# Interface edits in a minibinder against a Campylobacterales J domain-containing protein

Target sequence: MSYEDFIKAVEIFGIISTMSKKDIKKRYLKLSKKYHPDVEGGSNEKFMELKKAYDTLQEYMENYSYSFEIDDFKRQFPSFTNYKNWVK

Starting binder sequence: SSPNVRGLKTLKQMAIAAKNAGSEKGKSKIFKLSAKYVDKLDSIPDSDERDEMIELLAEIYEILFHN

A model of the two together, with the target as the first chain:
Amino acid sequence: MSYEDFIKAVEIFGIISTMSKKDIKKRYLKLSKKYHPDVEGGSNEKFMELKKAYDTLQEYMENYSYSFEIDDFKRQFPSFTNYKNWVK
Amino acid sequence: SSPNVRGLKTLKQMAIAAKNAGSEKGKSKIFKLSAKYVDKLDSIPDSDERDEMIELLAEIYEILFHN
Repeated sequence: MSYEDFIKAVEIFGIISTMSKKDIKKRYLKLSKKYHPDVEGGSNEKFMELKKAYDTLQEYMENYSYSFEIDDFKRQFPSFTNYKNWVK
Repeated sequence: SSPNVRGLKTLKQMAIAAKNAGSEKGKSKIFKLSAKYVDKLDSIPDSDERDEMIELLAEIYEILFHN
């Protein structure tokens, strides 16, 4: 995976800053419908480009090192703090 | 137990069979059937059912288009 591959994948998927893994999968399904060579307006070239972009994003996510610091958890999931009383 | 989830599990088995047979016509048919489920996703509320449908559809597409 190169920086160019990553940047292109982000552009193809229309990711501005963040997107959940679930939403990336959903986006892939919708783009696959649009670009599949058996569909009007599709092309083999665009479909292969999409597949490579998705594989790139999957590699990124598989190799991502998550933070397990409690402050980062609270920042990501602020709605859980009231339910769990993490700071009590 | 969801009809959508059961239908997609069946479609996944058909996708495996079409891939193993090397049937491009079979793969195209499975893709067209799966596309109808993709269209349904926007009409299904965020739920365990919808999440499972997304996962199954992604698996079907992996079977059909990746090696």

The target is a J domain-containing protein from Campylobacterales. Its site combines a lysine-rich helical stretch (K22, K25, K26, K30, K33) with Y28, L29 and S32, a loop bearing H36, D38 and V39, and the further helical residues F47, K51, Y54, D55 and Q58. The 67-residue binder approaches through helices 2 and 3.

All structures here are computed rather than measured, so every effect on binding is a prediction. Each variant edits the parent, the best binder so far, and is compared with it.

## D46E+E55N

With D46E+E55N, predicted binding is essentially unchanged. Binder loop residue D46 forms a salt bridge with target K22, whereas the longer glutamate finds no steady partner. On helix 3, N55 replaces the salt bridge and packing of E55 against target K25 with a hydrogen bond. Neither charge pair appears essential, and the parent stays.

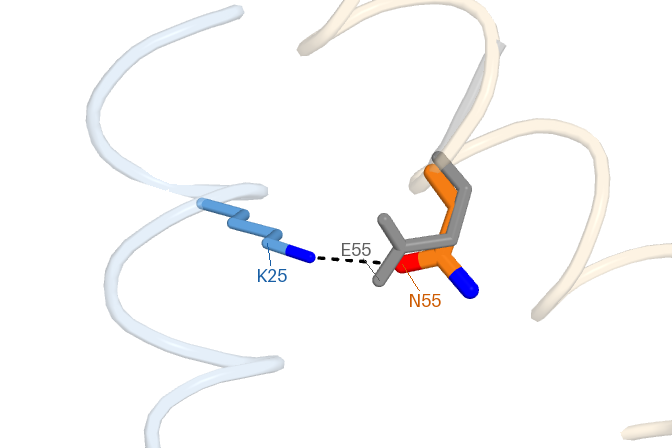
E55N beside target K25, with the old side chain in gray, the new one in orange and target residues in blue. Here and below, any dashes link polar atoms that lie close in one sampled model; only those that persist from model to model count as bonds in the text.

## F31T+D39Y

F31T+D39Y is expected to reduce affinity sharply. In the parent's helix 2, F31 rests against target H36 and D39 pairs with target K33. The variant cannot be placed reliably on the target. Losing an aromatic surface or a complementary charge could each be responsible.

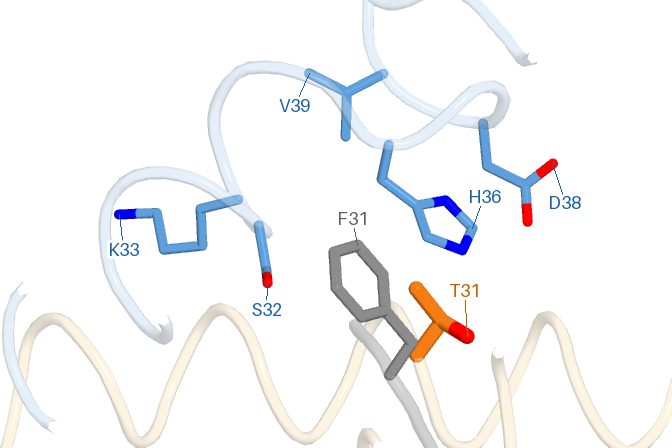
F31T, laid onto the parent's pose, with target S32, K33, H36, D38 and V39.

## I54V+L57V

I54V+L57V is computed to be unfavorable. On binder helix 3, I54 lies against target K22 and K25, and L57 meets target L29. The variant's position is uncertain, but the shorter valines plausibly fall short of the leucine and the lysines' hydrocarbon stems.

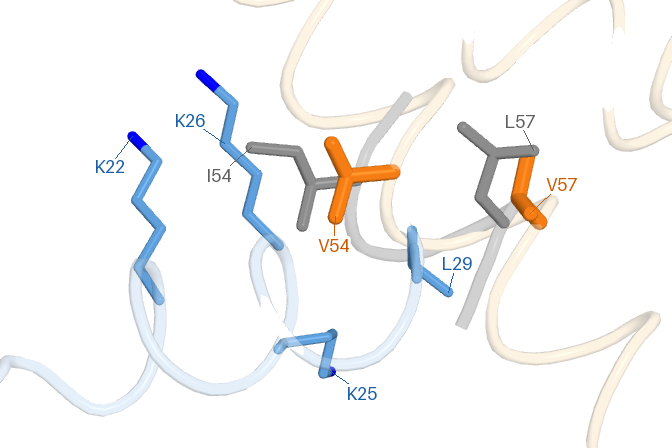
I54V+L57V with target K22, K25, K26 and L29.

## D42G+I54S

Predicted binding is much weaker with D42G+I54S, and no dependable binding mode emerges. Glycine removes the helix 2 carboxylate that bridges target K26 and K30, and may loosen the helix. Serine puts a small polar group where binder I54 covers lysine stems. Their separate costs are unknown.

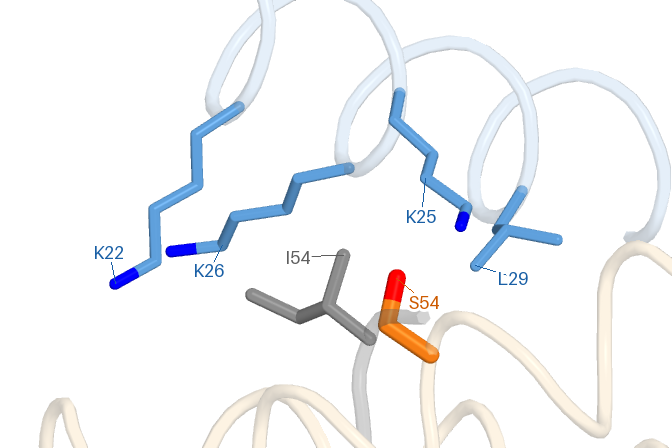
I54S with target K22, K25, K26 and L29.

## L57V+F65L

L57V+F65L is predicted to diminish binding. The parent's L57 touches target L29, while its F65, late in helix 3, contacts target H36 and F47. The variant's placement is unresolved. Both replacements remain hydrophobic, suggesting that reach and shape matter, although the recurring L57V could explain the loss alone.

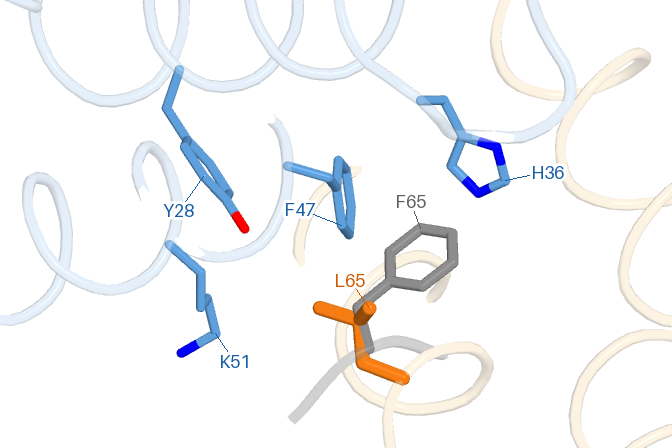
F65L with target Y28, H36, F47 and K51.

## D42E+E55Q

D42E+E55Q is expected to reduce affinity. It lengthens the binder acid facing target K26 and K30 and neutralizes the one facing target K25, leaving no trustworthy model of the complex. Since the earlier variant with a neutral amide at binder position 55 holds level, D42E is the likelier cause, though this is only an inference.

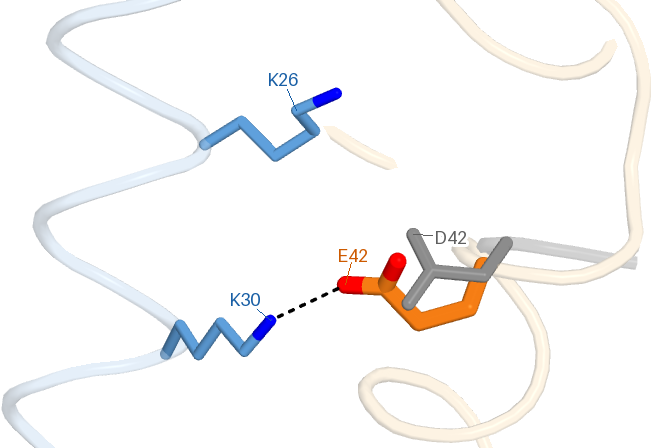
D42E with target K26 and K30.

## D51W+I54W

D51W+I54W is computed to be strongly unfavorable. The parent's D51 forms a salt bridge with target K22, and its I54, one helical turn away, lies against K22 and K25. The variant has no well-defined docking position. The tryptophans remove a charge and probably crowd this part of the site.

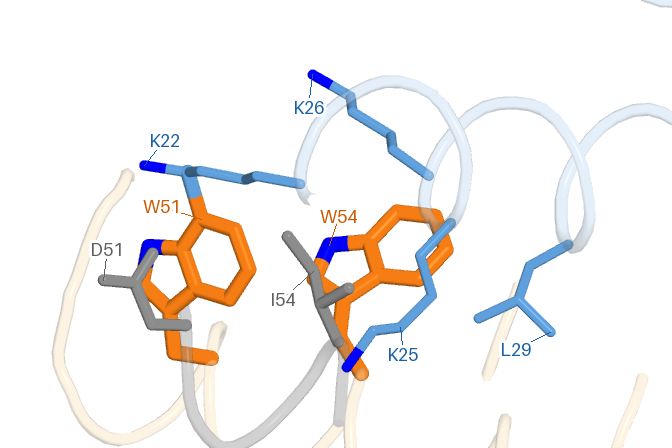
D51W+I54W with target K22, K25, K26 and L29.

## I54Y+E55N

For I54Y+E55N, predicted binding is far weaker, and the arrangement on the target is unclear. Both edits alter binder residues that contact target K25. E55N is tolerated alongside D46E, which points toward the tyrosine, whose broad ring may fit the lysine stems less well than isoleucine.

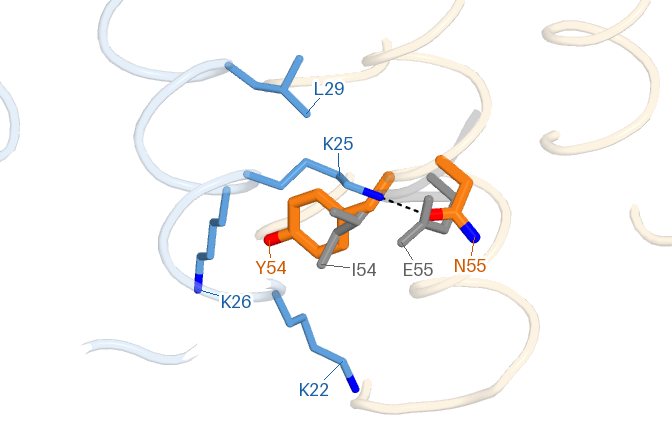
I54Y+E55N with target K22, K25, K26 and L29.

## F31W+Y61N

F31W+Y61N is expected to leave affinity about the same, so the starting design remains the parent. Binder W31 keeps the contact with target H36 and extends to K33 and V39. On helix 3, Y61 covers target Y28, L29 and S32, whereas N61 touches Y28, hydrogen-bonds to S32 and loses L29. Binder E62 also comes near the like-charged target D55. Gains and losses may cancel.

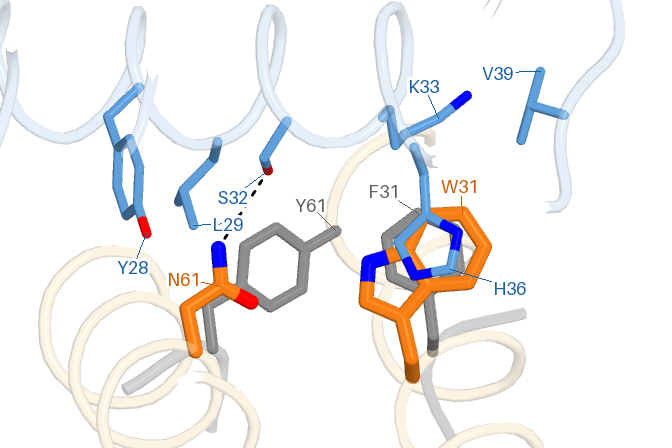
F31W+Y61N with target Y28, L29, S32, K33, H36 and V39.

## Y61F+E62Q

Y61F+E62Q is predicted to boost binding substantially. Binder F61 retains the tyrosine's contacts with target Y28, L29 and S32, without a hydroxyl that may be costly to bury. Binder E62 has no steady partner, but Q62 hydrogen-bonds to target Q58 and removes a negative charge from the vicinity of target D55.

Elsewhere, binder A58 and H66 gain contacts with target K25 and Y54, respectively, while binder V38 loses target K30 and binder D42 loses target K26. Neither edit can be credited alone, and both pass into the new parent.

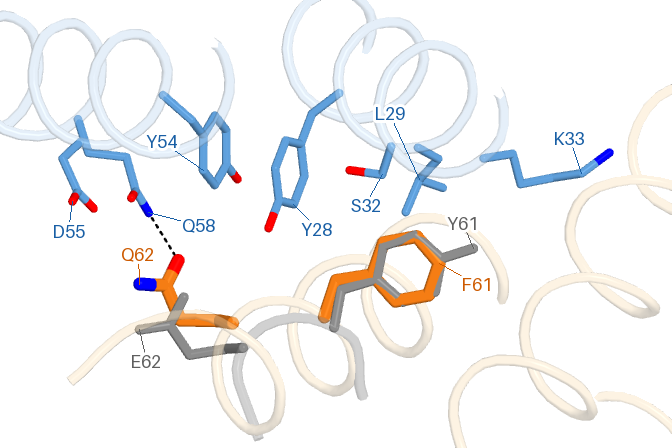
Y61F+E62Q with target Y28, L29, S32, K33, Y54, D55 and Q58.

## R6K+D51E

R6K+D51E is computed to be unfavorable. Position 6, on binder helix 1, has no steady target contact with either side chain, and binder E51 preserves the aspartate's packing and salt bridge with target K22. The contacts do not explain the decline.

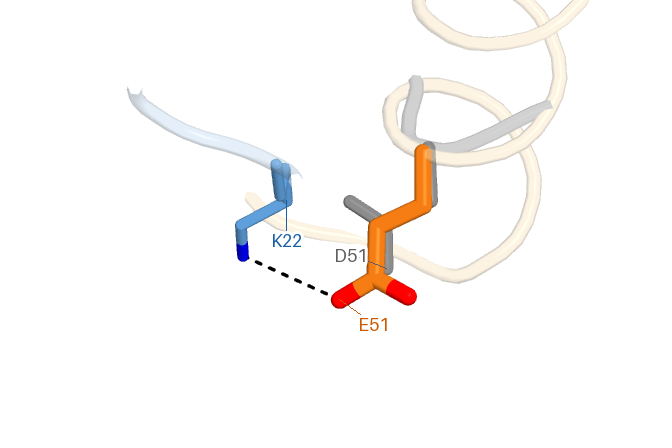
D51E with target K22.

## A35L+E55D

A35L+E55D is expected to enhance affinity. On helix 2, L35 meets target K33 as alanine does, presumably covering more of its stem. Binder D55 keeps the salt bridge to target K25 with a shorter, less flexible side chain, though it gives up the packing there. Binder V38 also loses target K33, and binder D42 its bridge to target K30. The gain belongs to the pair, which is carried into the new parent.

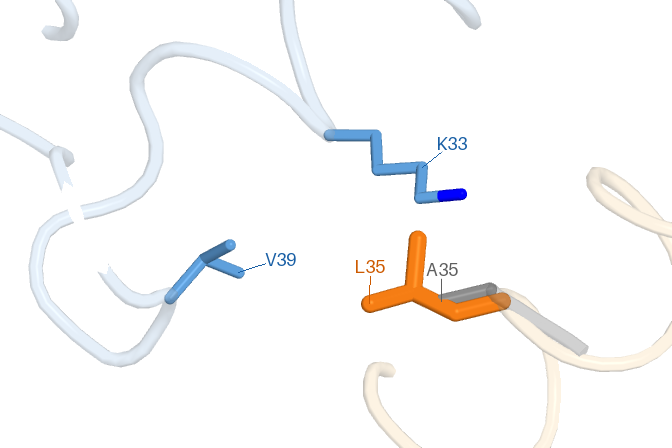
A35L with target K33 and V39.

## D39E+A58F

Predicted binding is much weaker with D39E+A58F. Binder E39 keeps the salt bridge to target K33 and adds packing. On helix 3, F58 reaches beyond the alanine's partner, target K25, to Y28 and Y54. Binder F65 gains a backbone hydrogen bond to target K51, but binder Q62 loses target Q58, and binder H66 loses target Y54 and D55. The ring may displace the end of helix 3.

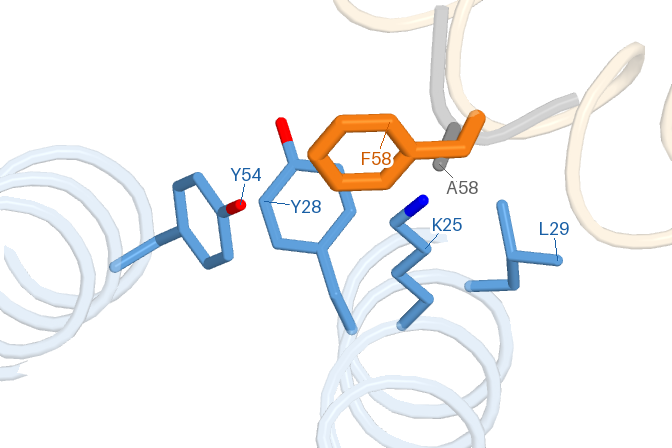
A58F with target K25, Y28, L29 and Y54.

## I30V+R50E

I30V+R50E is predicted to diminish binding greatly. Binder R50 sits near the like-charged target K26, and E50 replaces this apparent repulsion with salt bridges to K22 and K26. Binder V38 and D42 regain target K30, yet the binder's A58, Q62 and H66 lose contacts with the target's K25, Q58 and Y28, respectively. The new charge pairs may pull helix 3 out of position. Alternatively, I30V on helix 2, without steady target contact before or after, may weaken the binder's fold.

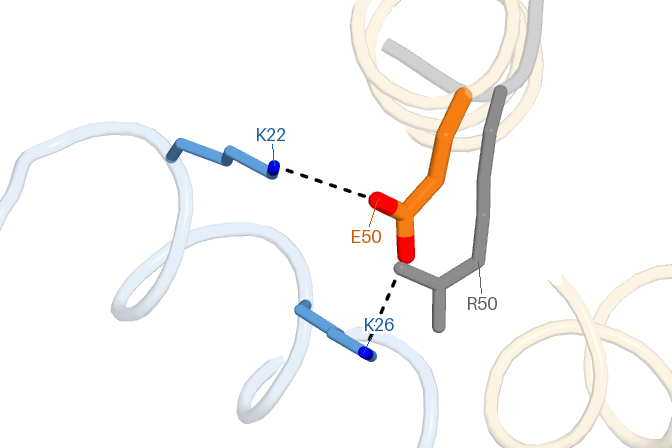
R50E with target K22 and K26.

## Q13E+I16R

Q13E+I16R is computed to be highly unfavorable. Neither helix 1 position has a steady target contact in parent or variant. Binder H66 nevertheless loses target Y28, K51 and Y54, while binder D42 gains target K30 and binder Q62 gains target Y54. Any effect is presumably indirect, perhaps through the arrangement of the binder's helices.

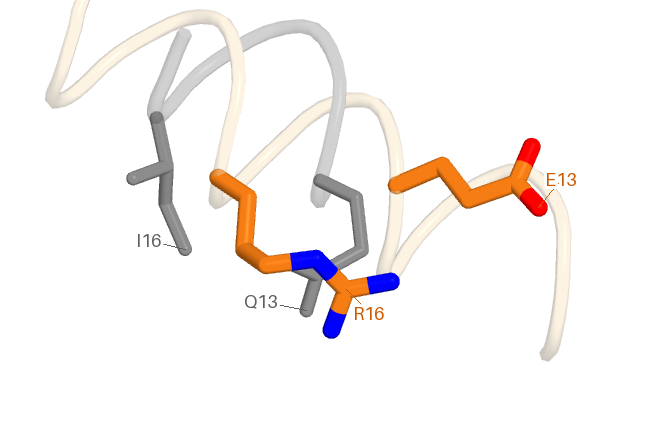
Q13E+I16R, with the parent laid onto the new pose and no target residue close enough to draw.

## Q13E+D46P

Q13E+D46P is expected to have little effect on affinity, and the parent is retained. Binder position 13 remains without a target partner, and proline in the loop gives up the salt bridge from D46 to target K22. That bridge again looks dispensable. The tolerance of Q13E here also implicates I16R in the preceding loss.

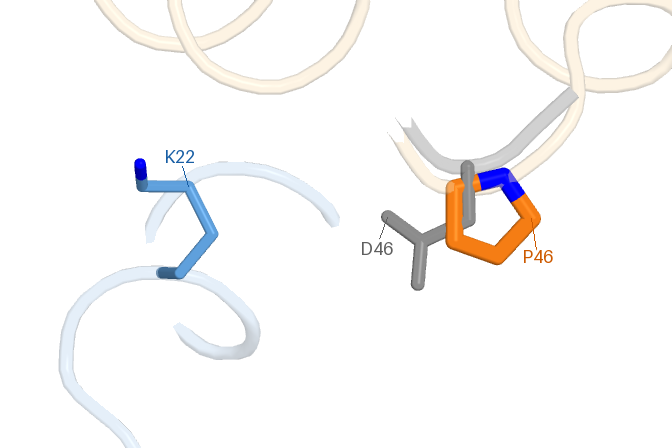
D46P with target K22.

## A58E+F61Q

A58E+F61Q is expected to reduce affinity markedly. Binder E58 trades the alanine's contact with target K25 for packing and a hydrogen bond with Y54. Binder Q61 still touches target Y28 and L29 and hydrogen-bonds to S32, but lacks the ring. The binder's K32 gains target D38 and its D42 bridges target K26 and K30, while its D46, I54 and Q62 lose target K22, K26 and Q58, respectively. Because the earlier variant with a polar residue at 61 holds level, enlarging binder position 58 may be the greater problem.

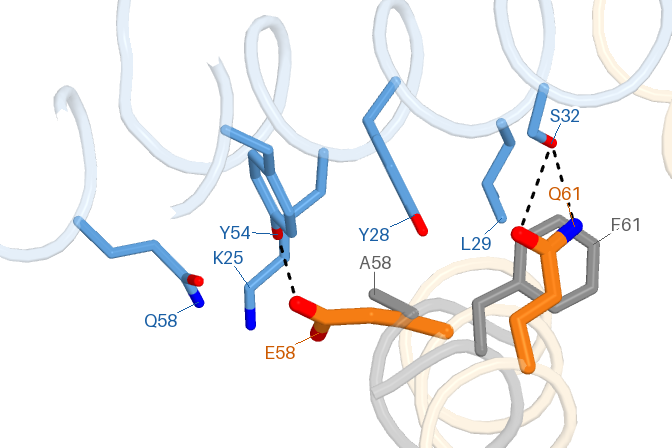
A58E+F61Q with target K25, Y28, L29, S32, Y54 and Q58.

## The resulting design

The best design carries A35L+E55D+Y61F+E62Q. Its interface is modeled with confidence, and its predicted binding is much stronger than that of the starting design.

Final binder sequence: SSPNVRGLKTLKQMAIAAKNAGSEKGKSKIFKLSLKYVDKLDSIPDSDERDEMIDLLAEIFQILFHN

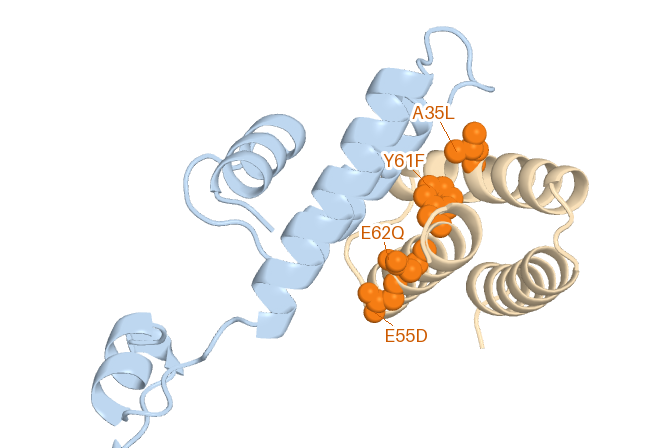
The final complex, with the target in pale blue, the binder in pale orange and side chains that differ from the start as orange spheres.

## What the target wants from a binder

The predictions favor a closely fitted nonpolar face on binder helix 3, although paired edits leave individual preferences inferred. This face places I54 against target K25 and K26, L57 against L29, a small A58 against K25, and F61 over Y28, L29 and S32. Toward the chain's end, the binder's F65 meets target H36, F47 and K51, its neutral Q62 hydrogen-bonds to target Q58, and its H66 engages target Y28, K51, Y54 and D55. On helix 2, the models favor an aromatic residue at 31 beside target H36 and V39, and leucine at 35 along target K33.

Around this face, aspartates at binder positions 39, 51 and 55 suit target K33, K22 and K25, respectively. Extra salt bridges do not guarantee stronger predicted binding, and the one from binder position 46 appears optional. The predictions argue against shrinking or enlarging binder I54, shortening L57, enlarging A58, or disturbing the contacts of Q62 and H66. They also counsel caution at binder I16, I30 and D42, whose replacement accompanies losses even though they have no steady target contact in the final model.